The surface covered by the binder was a mostly helical face of the cell division protein ZapA from Eikenella, where exposed hydrophobic side chains lay among acidic and polar ones. The binder was a 126-residue nanobody, numbered sequentially along its chain rather than by an antibody scheme. All structures and outcomes here were computed, and no affinity was measured.

Target sequence: MDSIDIFIDSYLDISFRAMTREGITDDDCDNLINSLSVVKGEYQDKDCIPKKLVNVFIDMLLYLWHCLEQQENIYNNIEQANKLKYLVNQLQYIASSMTAS

Starting nanobody: EVQLLESGGGLVQAGDSLRLSCAASGRTDSILISGWFRQAPGKEREFVAAIGGHGGSSYYADSVKGRFTISRDNAKNTVYLQMNSLKPEDTAIYYCAAVTKFVYYYADDESSWGYWGQGTQVTVSS

A model of the two together, with the target as the first chain:
Amino acid sequence: MDSIDIFIDSYLDISFRAMTREGITDDDCDNLINSLSVVKGEYQDKDCIPKKLVNVFIDMLLYLWHCLEQQENIYNNIEQANKLKYLVNQLQYIASSMTAS
Amino acid sequence: EVQLLESGGGLVQAGDSLRLSCAASGRTDSILISGWFRQAPGKEREFVAAIGGHGGSSYYADSVKGRFTISRDNAKNTVYLQMNSLKPEDTAIYYCAAVTKFVYYYADDESSWGYWGQGTQVTVSS
Repeated sequence: MDSIDIFIDSYLDISFRAMTREGITDDDCDNLINSLSVVKGEYQDKDCIPKKLVNVFIDMLLYLWHCLEQQENIYNNIEQANKLKYLVNQLQYIASSMTAS
Repeated sequence: EVQLLESGGGLVQAGDSLRLSCAASGRTDSILISGWFRQAPGKEREFVAAIGGHGGSSYYADSVKGRFTISRDNAKNTVYLQMNSLKPEDTAIYYCAAVTKFVYYYADDESSWGYWGQGTQVTVSS
């Protein structure tokens, strides 16, 4: 499995759990953040990014922000909401640094 | 694009077990989440269980936790619902459903589920 496939698999599983009452763990956040950092390392010297990664980036931050709102406003789980806020901020930083000139 | 076909429903007695199947066809690689809903006579359709398309994480409504197990066989593009210790209140039409896009997903909101099967009847007699 290449690094993008590892990242996408982690994102899809964590995204599913983020919308449930069980939520996500600190290890989930660390693993997802680290998997994207590996992808960044592979692509930092390239002028292109594969379409499958772009497809994830289009929806990722919006979806995780919806999960944050559900944890905070529906489930009243402030700890999960803060964890998702941290995750969104870290993923946004890495994705922005990969896609900026 | 995605077609879902349930099977395995029937008439059983309280305490029995039953396994439902949901065969997916078409663009099955686009399925992100598979799940089951049910509708009892005179009631609204309710969430039963869901399974992620990749990591295999599962989630259950409180009313079925510990009795029902959702699972997936990727080689057959089939999702299963194993129903143990069945009760008369489990009587319902069971619907398979799938999500192919995360944009506005809320776990209990049936409108977030884009694809549905035709349903299979489960009847549990006392």

At the start, the binder's I33, A50, S57 and Y59 gathered around target F16, while its H54 and S57 hydrogen-bonded to target D9 and D13, respectively. In CDR3, F102 lay against target L12, S15 and Y63, and Y104, Y105 and Y106 covered target Y63, H66, M19 and Q70 between them. Each round changed the working design, the best so far, and was compared with it. All substitutions were in the binder.

Round 1 evaluated S58D in CDR2, which was predicted to hurt binding. The serine had only grazed target F16 and E22, and the variant could not be placed on the target with confidence. A carboxylate near E22 may have been unwelcome, though the contacts did not establish a cause.

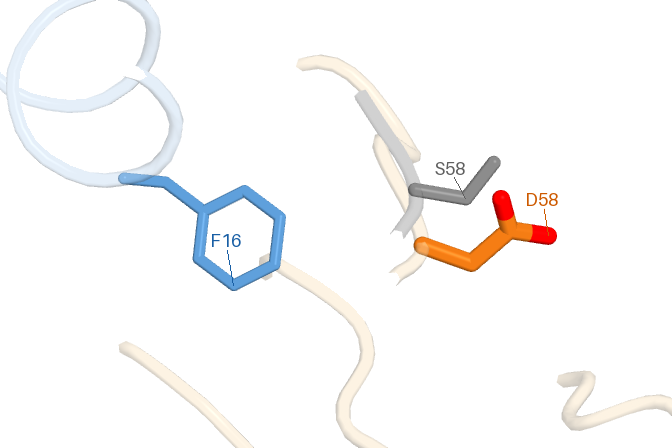
S58D near target F16, with the old side chain gray, the new one orange and the target's residues blue. Here and below, any dashes link polar atoms that lie close in one sampled model; the text counts only contacts that most of the models share.

Round 2 modelled L32R in CDR1, G52P in CDR2 and V103W in CDR3, which together appeared to impair binding. L32 had rested on target L12, G52 had skimmed target F16, and V103 had been at the margin of target D59 and H66. No reliable complex emerged. The set put a charge at a hydrophobic contact, restricted a glycine's backbone and added bulk, and these effects could not be separated.

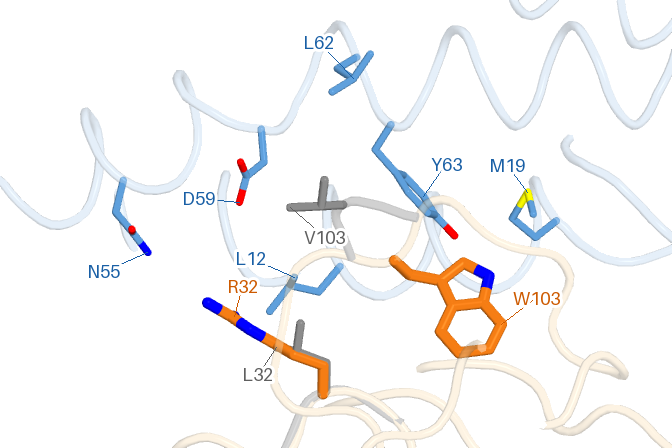
V103W and L32R laid onto the earlier design's pose, with target L12, M19, D59 and Y63.

In round 3, A50D and G55Y in CDR2, with F102Q in CDR3, presumably made the binder far inferior to the working design. Its position on the target became uncertain. G55 had hardly met target D13, but A50 had lain against target F16, and F102 against target L12, S15 and Y63. Making both of these nonpolar contacts polar was a plausible cause.

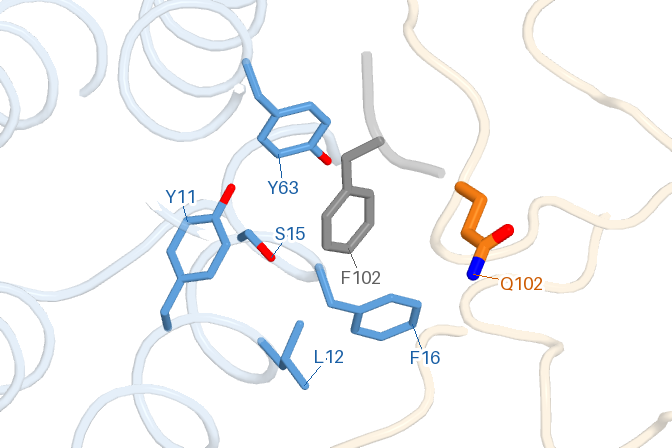
F102Q among target Y11, L12, S15, F16 and Y63.

The substitution in round 4 was S58G, and the binding prediction was weaker than for the working design. The model found no dependable placement. Since the serine had made so little contact with target F16 and E22, glycine's flexibility may have mattered more than the loss of the side chain.

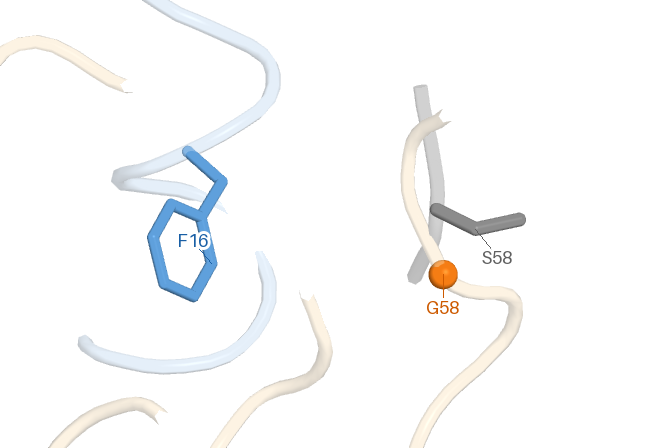
S58G beside target F16.

Round 5 evaluated G55L and Y59F in CDR2 with V103P in CDR3, and the result was a predicted tighter binder. Where glycine had only brushed target D13, L55 lay against it and formed a backbone hydrogen bond. F59 covered target T20, R21 and E22, whereas the tyrosine had covered F16 and T20. P103 settled on target M19, in place of valine's faint contacts with D59 and H66.

Elsewhere, binder H54 gained a backbone hydrogen bond to target D13, and binder Y106 reached target R21 and hydrogen-bonded to Q71. Binder L32 let go of target L12, and binder S57 lost its contact with target R17 and a hydrogen bond to D13. No single substitution could be credited, and all three entered the working design.

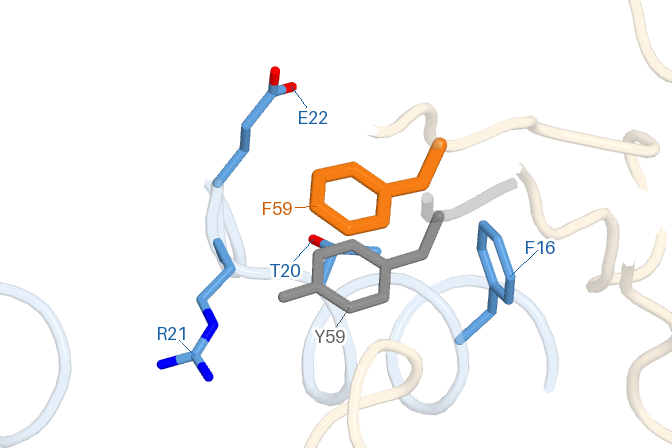
Y59F with target F16, T20, R21 and E22.

The S58T mutant of round 6 was expected to bind more avidly than the working design, and it was carried forward. Threonine touched target F16 as lightly as serine had, and binder D108 lost some packing against target R21, so the contacts did not explain the gain. One inference fitted all three replacements here: threonine favors an extended strand, whereas aspartate and glycine tend not to.

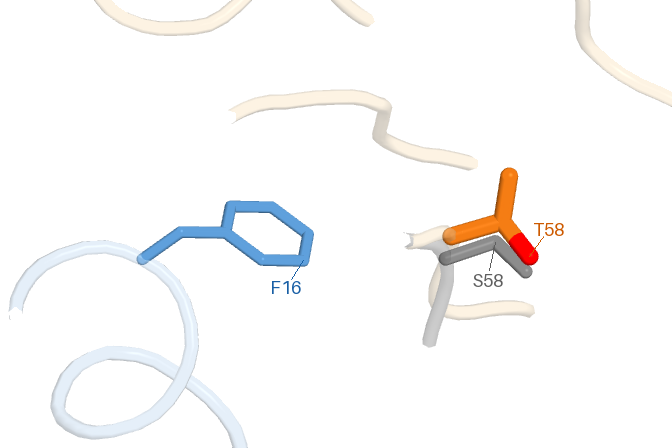
S58T next to target F16.

Round 7 tested Y105T in CDR3, which hurt predicted binding badly. The tyrosine had by now only a glancing contact with target M19, and threonine had an equally faint one with Y63. Yet the binder shifted, separating its I33 from target M19 and its A50 from F16, and breaking the H54 backbone bond to target D13. New contacts from binder H54 and S57 did not compensate. The ring may have been supporting the shape of CDR3.

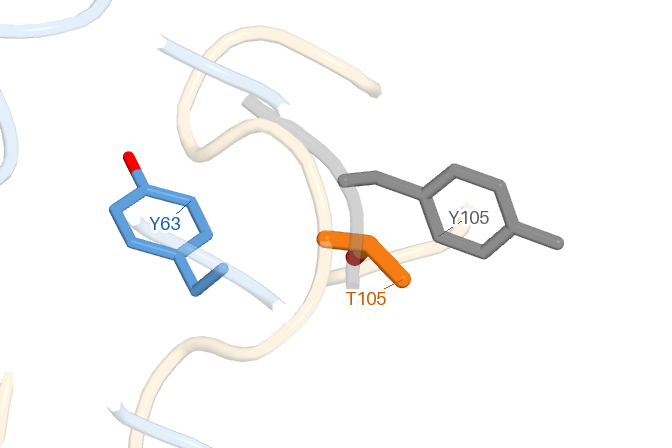
Y105T near target Y63, with the old binder laid onto the new pose.

Round 8 modelled F59M, and it appeared to impair binding severely. Phenylalanine had covered target T20, R21 and E22, while methionine merely skimmed F16, M19 and T20. The binder moved, its H54 lost the hydrogen bonds to target D9 and D13, and its I33 left target M19. A flat ring seemed to seat against this target loop better than a flexible chain.

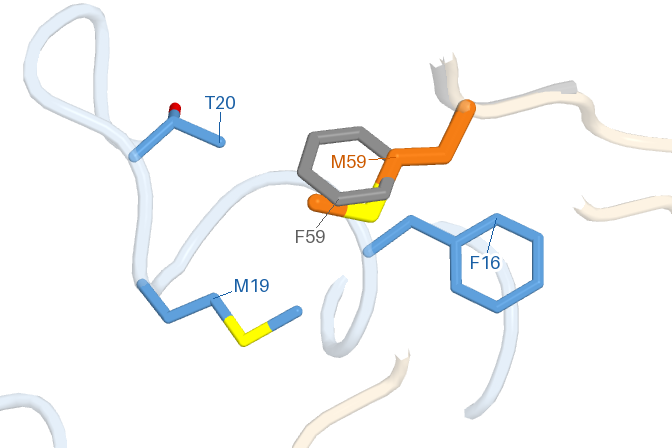
F59M with target F16, M19 and T20, the old binder laid onto the new pose.

In round 9, A50W presumably left the binder far inferior to the working design. Alanine's methyl group had sat directly against target F16, and with tryptophan no trustworthy arrangement was found. The large indole probably took up space that F16 needed.

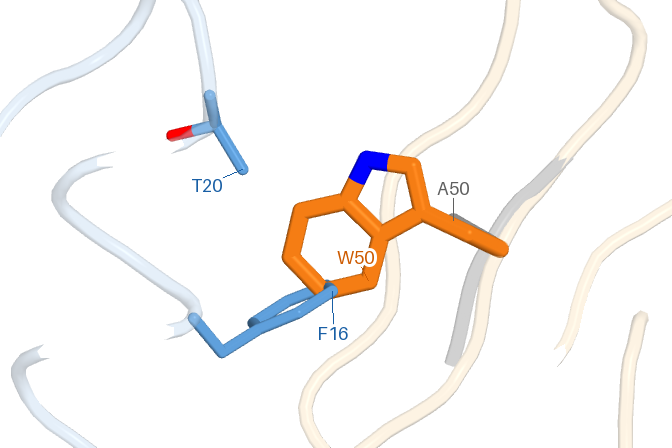
A50W laid onto the earlier design's pose, with target F16 and T20.

Round 10 combined P103I, Y104F and D108S in CDR3, and the computed call was weakened binding. Proline's contact with target M19 gave way to a slight touch of isoleucine on target D59. Position 104 moved from target H66 to L62 and made a backbone hydrogen bond to target D59. D108 had formed a salt bridge with target R21, while serine found no lasting partner. In the shifted complex, binder H54 and L55 also lost their backbone bonds to target D13. The salt bridge was a likely cost, but it was not tested alone.

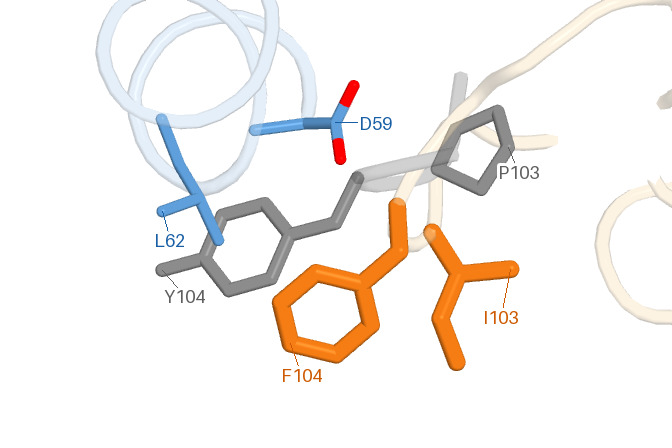
Y104F and P103I with target D59 and L62, the old binder laid onto the new pose.

Round 11 evaluated H54R in CDR2, giving a much looser binder in the model. Arginine still lay against target D9 and kept the backbone bond to D13, but histidine's hydrogen bond to D9 was gone. The neighboring binder residue L55 lost its hold on target D13 as well. Although a positive charge might seem suited to two aspartates, the geometry of the shorter histidine apparently mattered more.

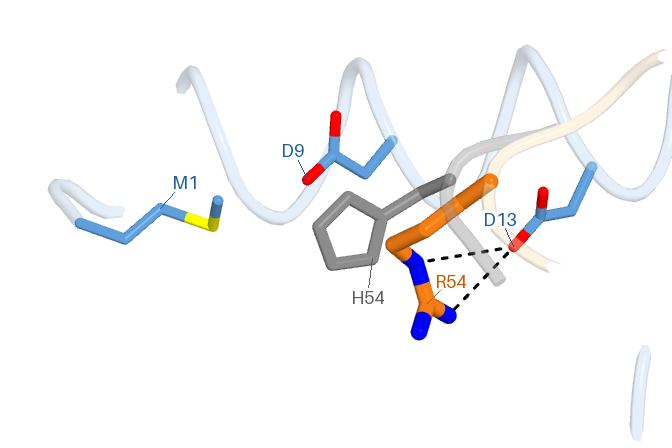
H54R with target M1, D9 and D13.

The A50L mutant of round 12 was predicted to bind far less avidly. Leucine kept the contact with target F16, but the surroundings rearranged: binder I33 and F102 left target M19, and binder F59 exchanged target R21 for F16. New backbone hydrogen bonds from binder P103 and Y106, to target Y63 and Y75, did not make up for this. As with tryptophan, the inference was that there was little room beyond a methyl group.

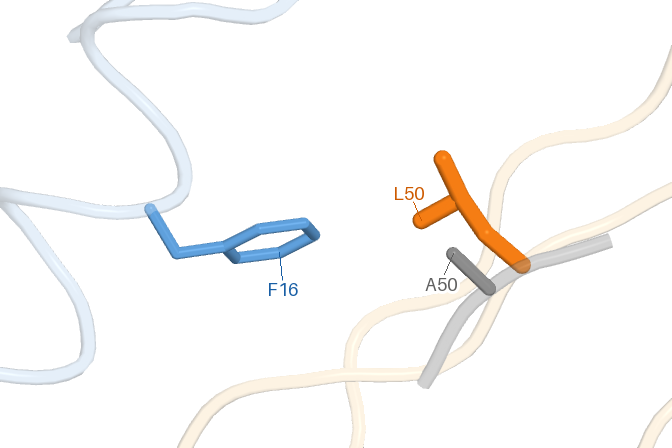
A50L against target F16.

Round 13 examined Y106R in CDR3, which hurt binding in the prediction. Tyrosine had spread across target M19, T20, R21 and Y75 and hydrogen-bonded to Q71. Arginine kept only a trace of the M19 contact, and as the binder shifted, its H54 lost the bonds to target D9 and D13. Arginine probably could not replace the ring's broad surface, and it may have been repelled by target R21.

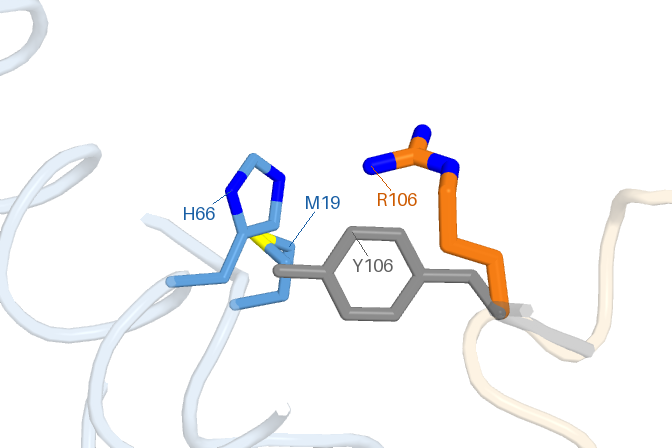
Y106R with target M19 and H66, the old binder laid onto the new pose.

Round 14 modelled F59Y, a return to the starting residue, and it appeared to enhance binding. The ring stayed on target T20, R21 and E22, and the tyrosine added a hydrogen bond to the backbone of R21, presumably through its hydroxyl. That bond had been absent in the starting design, so the hydroxyl's value seemed to depend on how the ring was seated. Y59 joined the working design.

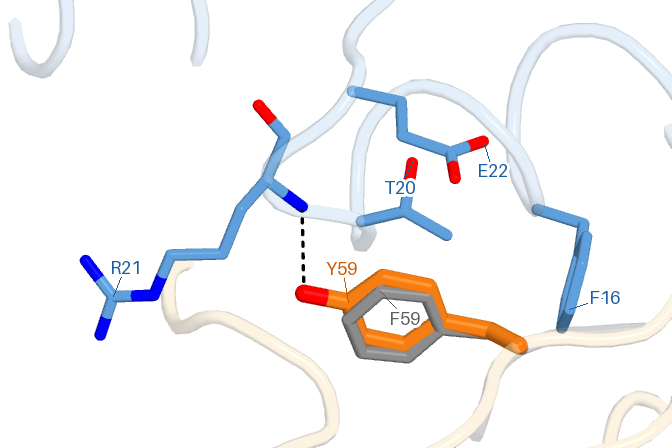
F59Y with target F16, T20, R21 and E22.

In round 15, Y106F presumably made the binder far inferior to the working design. Removing just the hydroxyl cost the hydrogen bond to target Q71 and the contacts with T20, R21 and Y75, leaving only M19. The binder slid, with its F102 reaching target Y11 and V56 while its A50 came off target F16. Taken with the arginine result, this suggested that the site needed the ring and its hydroxyl together.

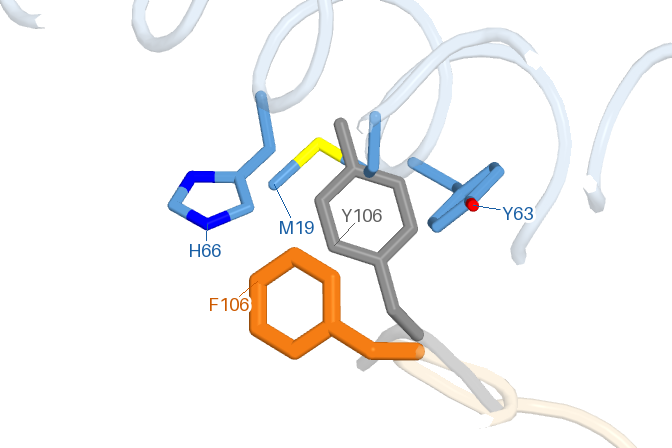
Y106F with target M19, Y63 and H66, the old binder laid onto the new pose.

Round 16 introduced F102Y, Y104N and Y105L in CDR3, and predicted binding was greatly weakened. F102 had nestled among target L12, S15, M19 and Y63, Y104 had leaned on target Y63 and H66, and Y105 had just reached target M19. The variant had no well-defined position. Adding a hydroxyl in a largely nonpolar site or removing either of the other rings could have been responsible.

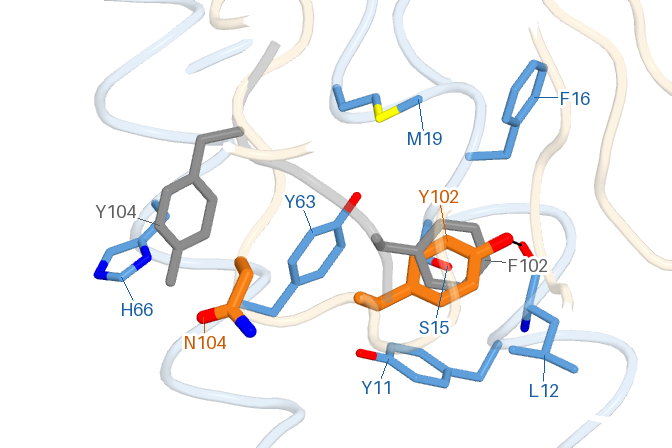
F102Y and Y104N with target L12, S15, M19, Y63 and H66.

Round 17 evaluated A50N in CDR2 with V99Y and Y106F in CDR3, and the computed result was a far looser binder that could not be placed reliably. A50 had been in contact with target F16, and Y106 had held the site around target Q71. Enlarging the first and removing the hydroxyl from the second had each been costly alone, so little could be learned about V99Y, at a position that had only grazed target M19.

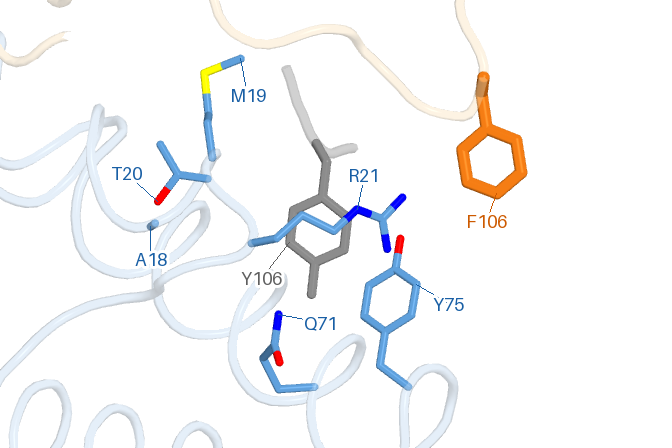
Y106F laid onto the earlier design's pose, with target M19, T20, R21, Q71 and Y75.

The best design overall was the one from round 14, which differed from the start by G55L, S58T and V103P. Its predicted binding was far better than that of the starting nanobody, although its modelled interface was only moderately confident.

Final nanobody: EVQLLESGGGLVQAGDSLRLSCAASGRTDSILISGWFRQAPGKEREFVAAIGGHLGSTYYADSVKGRFTISRDNAKNTVYLQMNSLKPEDTAIYYCAAVTKFPYYYADDESSWGYWGQGTQVTVSS

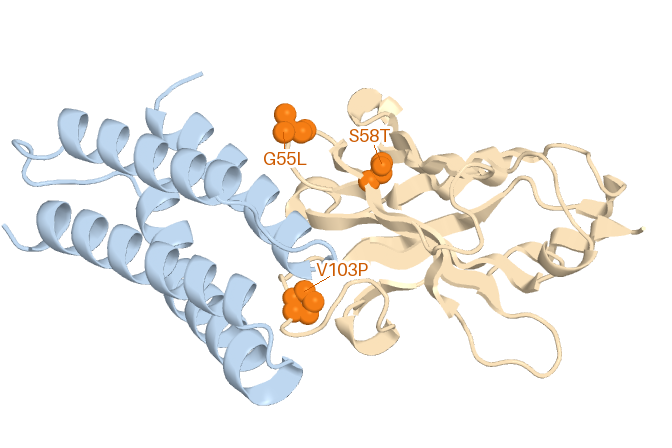
The whole final complex, with the target pale blue, the binder pale orange and the side chains that differ from the start as orange spheres.

The predictions favored a binder that enclosed target F16 and M19 with close-fitting, mostly nonpolar side chains: a small alanine at binder position 50, with I33, F102 and P103 around the same patch and Y104 on target Y63 and H66. At the acidic edge, they favored histidine at binder position 54 to bond with target D9, and the backbone of H54 and L55 against target D13. At the target's T20 to E22 loop, they favored tyrosines at binder positions 59 and 106, bonding to the R21 backbone and to Q71, with binder D108 paired with the R21 side chain. Binder T58 and Y105 were preferred despite making little contact. Support for F102, Y104, D108, L55 and P103 came only from contacts and combined substitutions, so it was less direct. The changes to avoid, by these predictions, were extra bulk at position 50, arginine at 54 or 106, aspartate or glycine at 58, loss of the ring at 59 or 105, and loss of the hydroxyl at 106.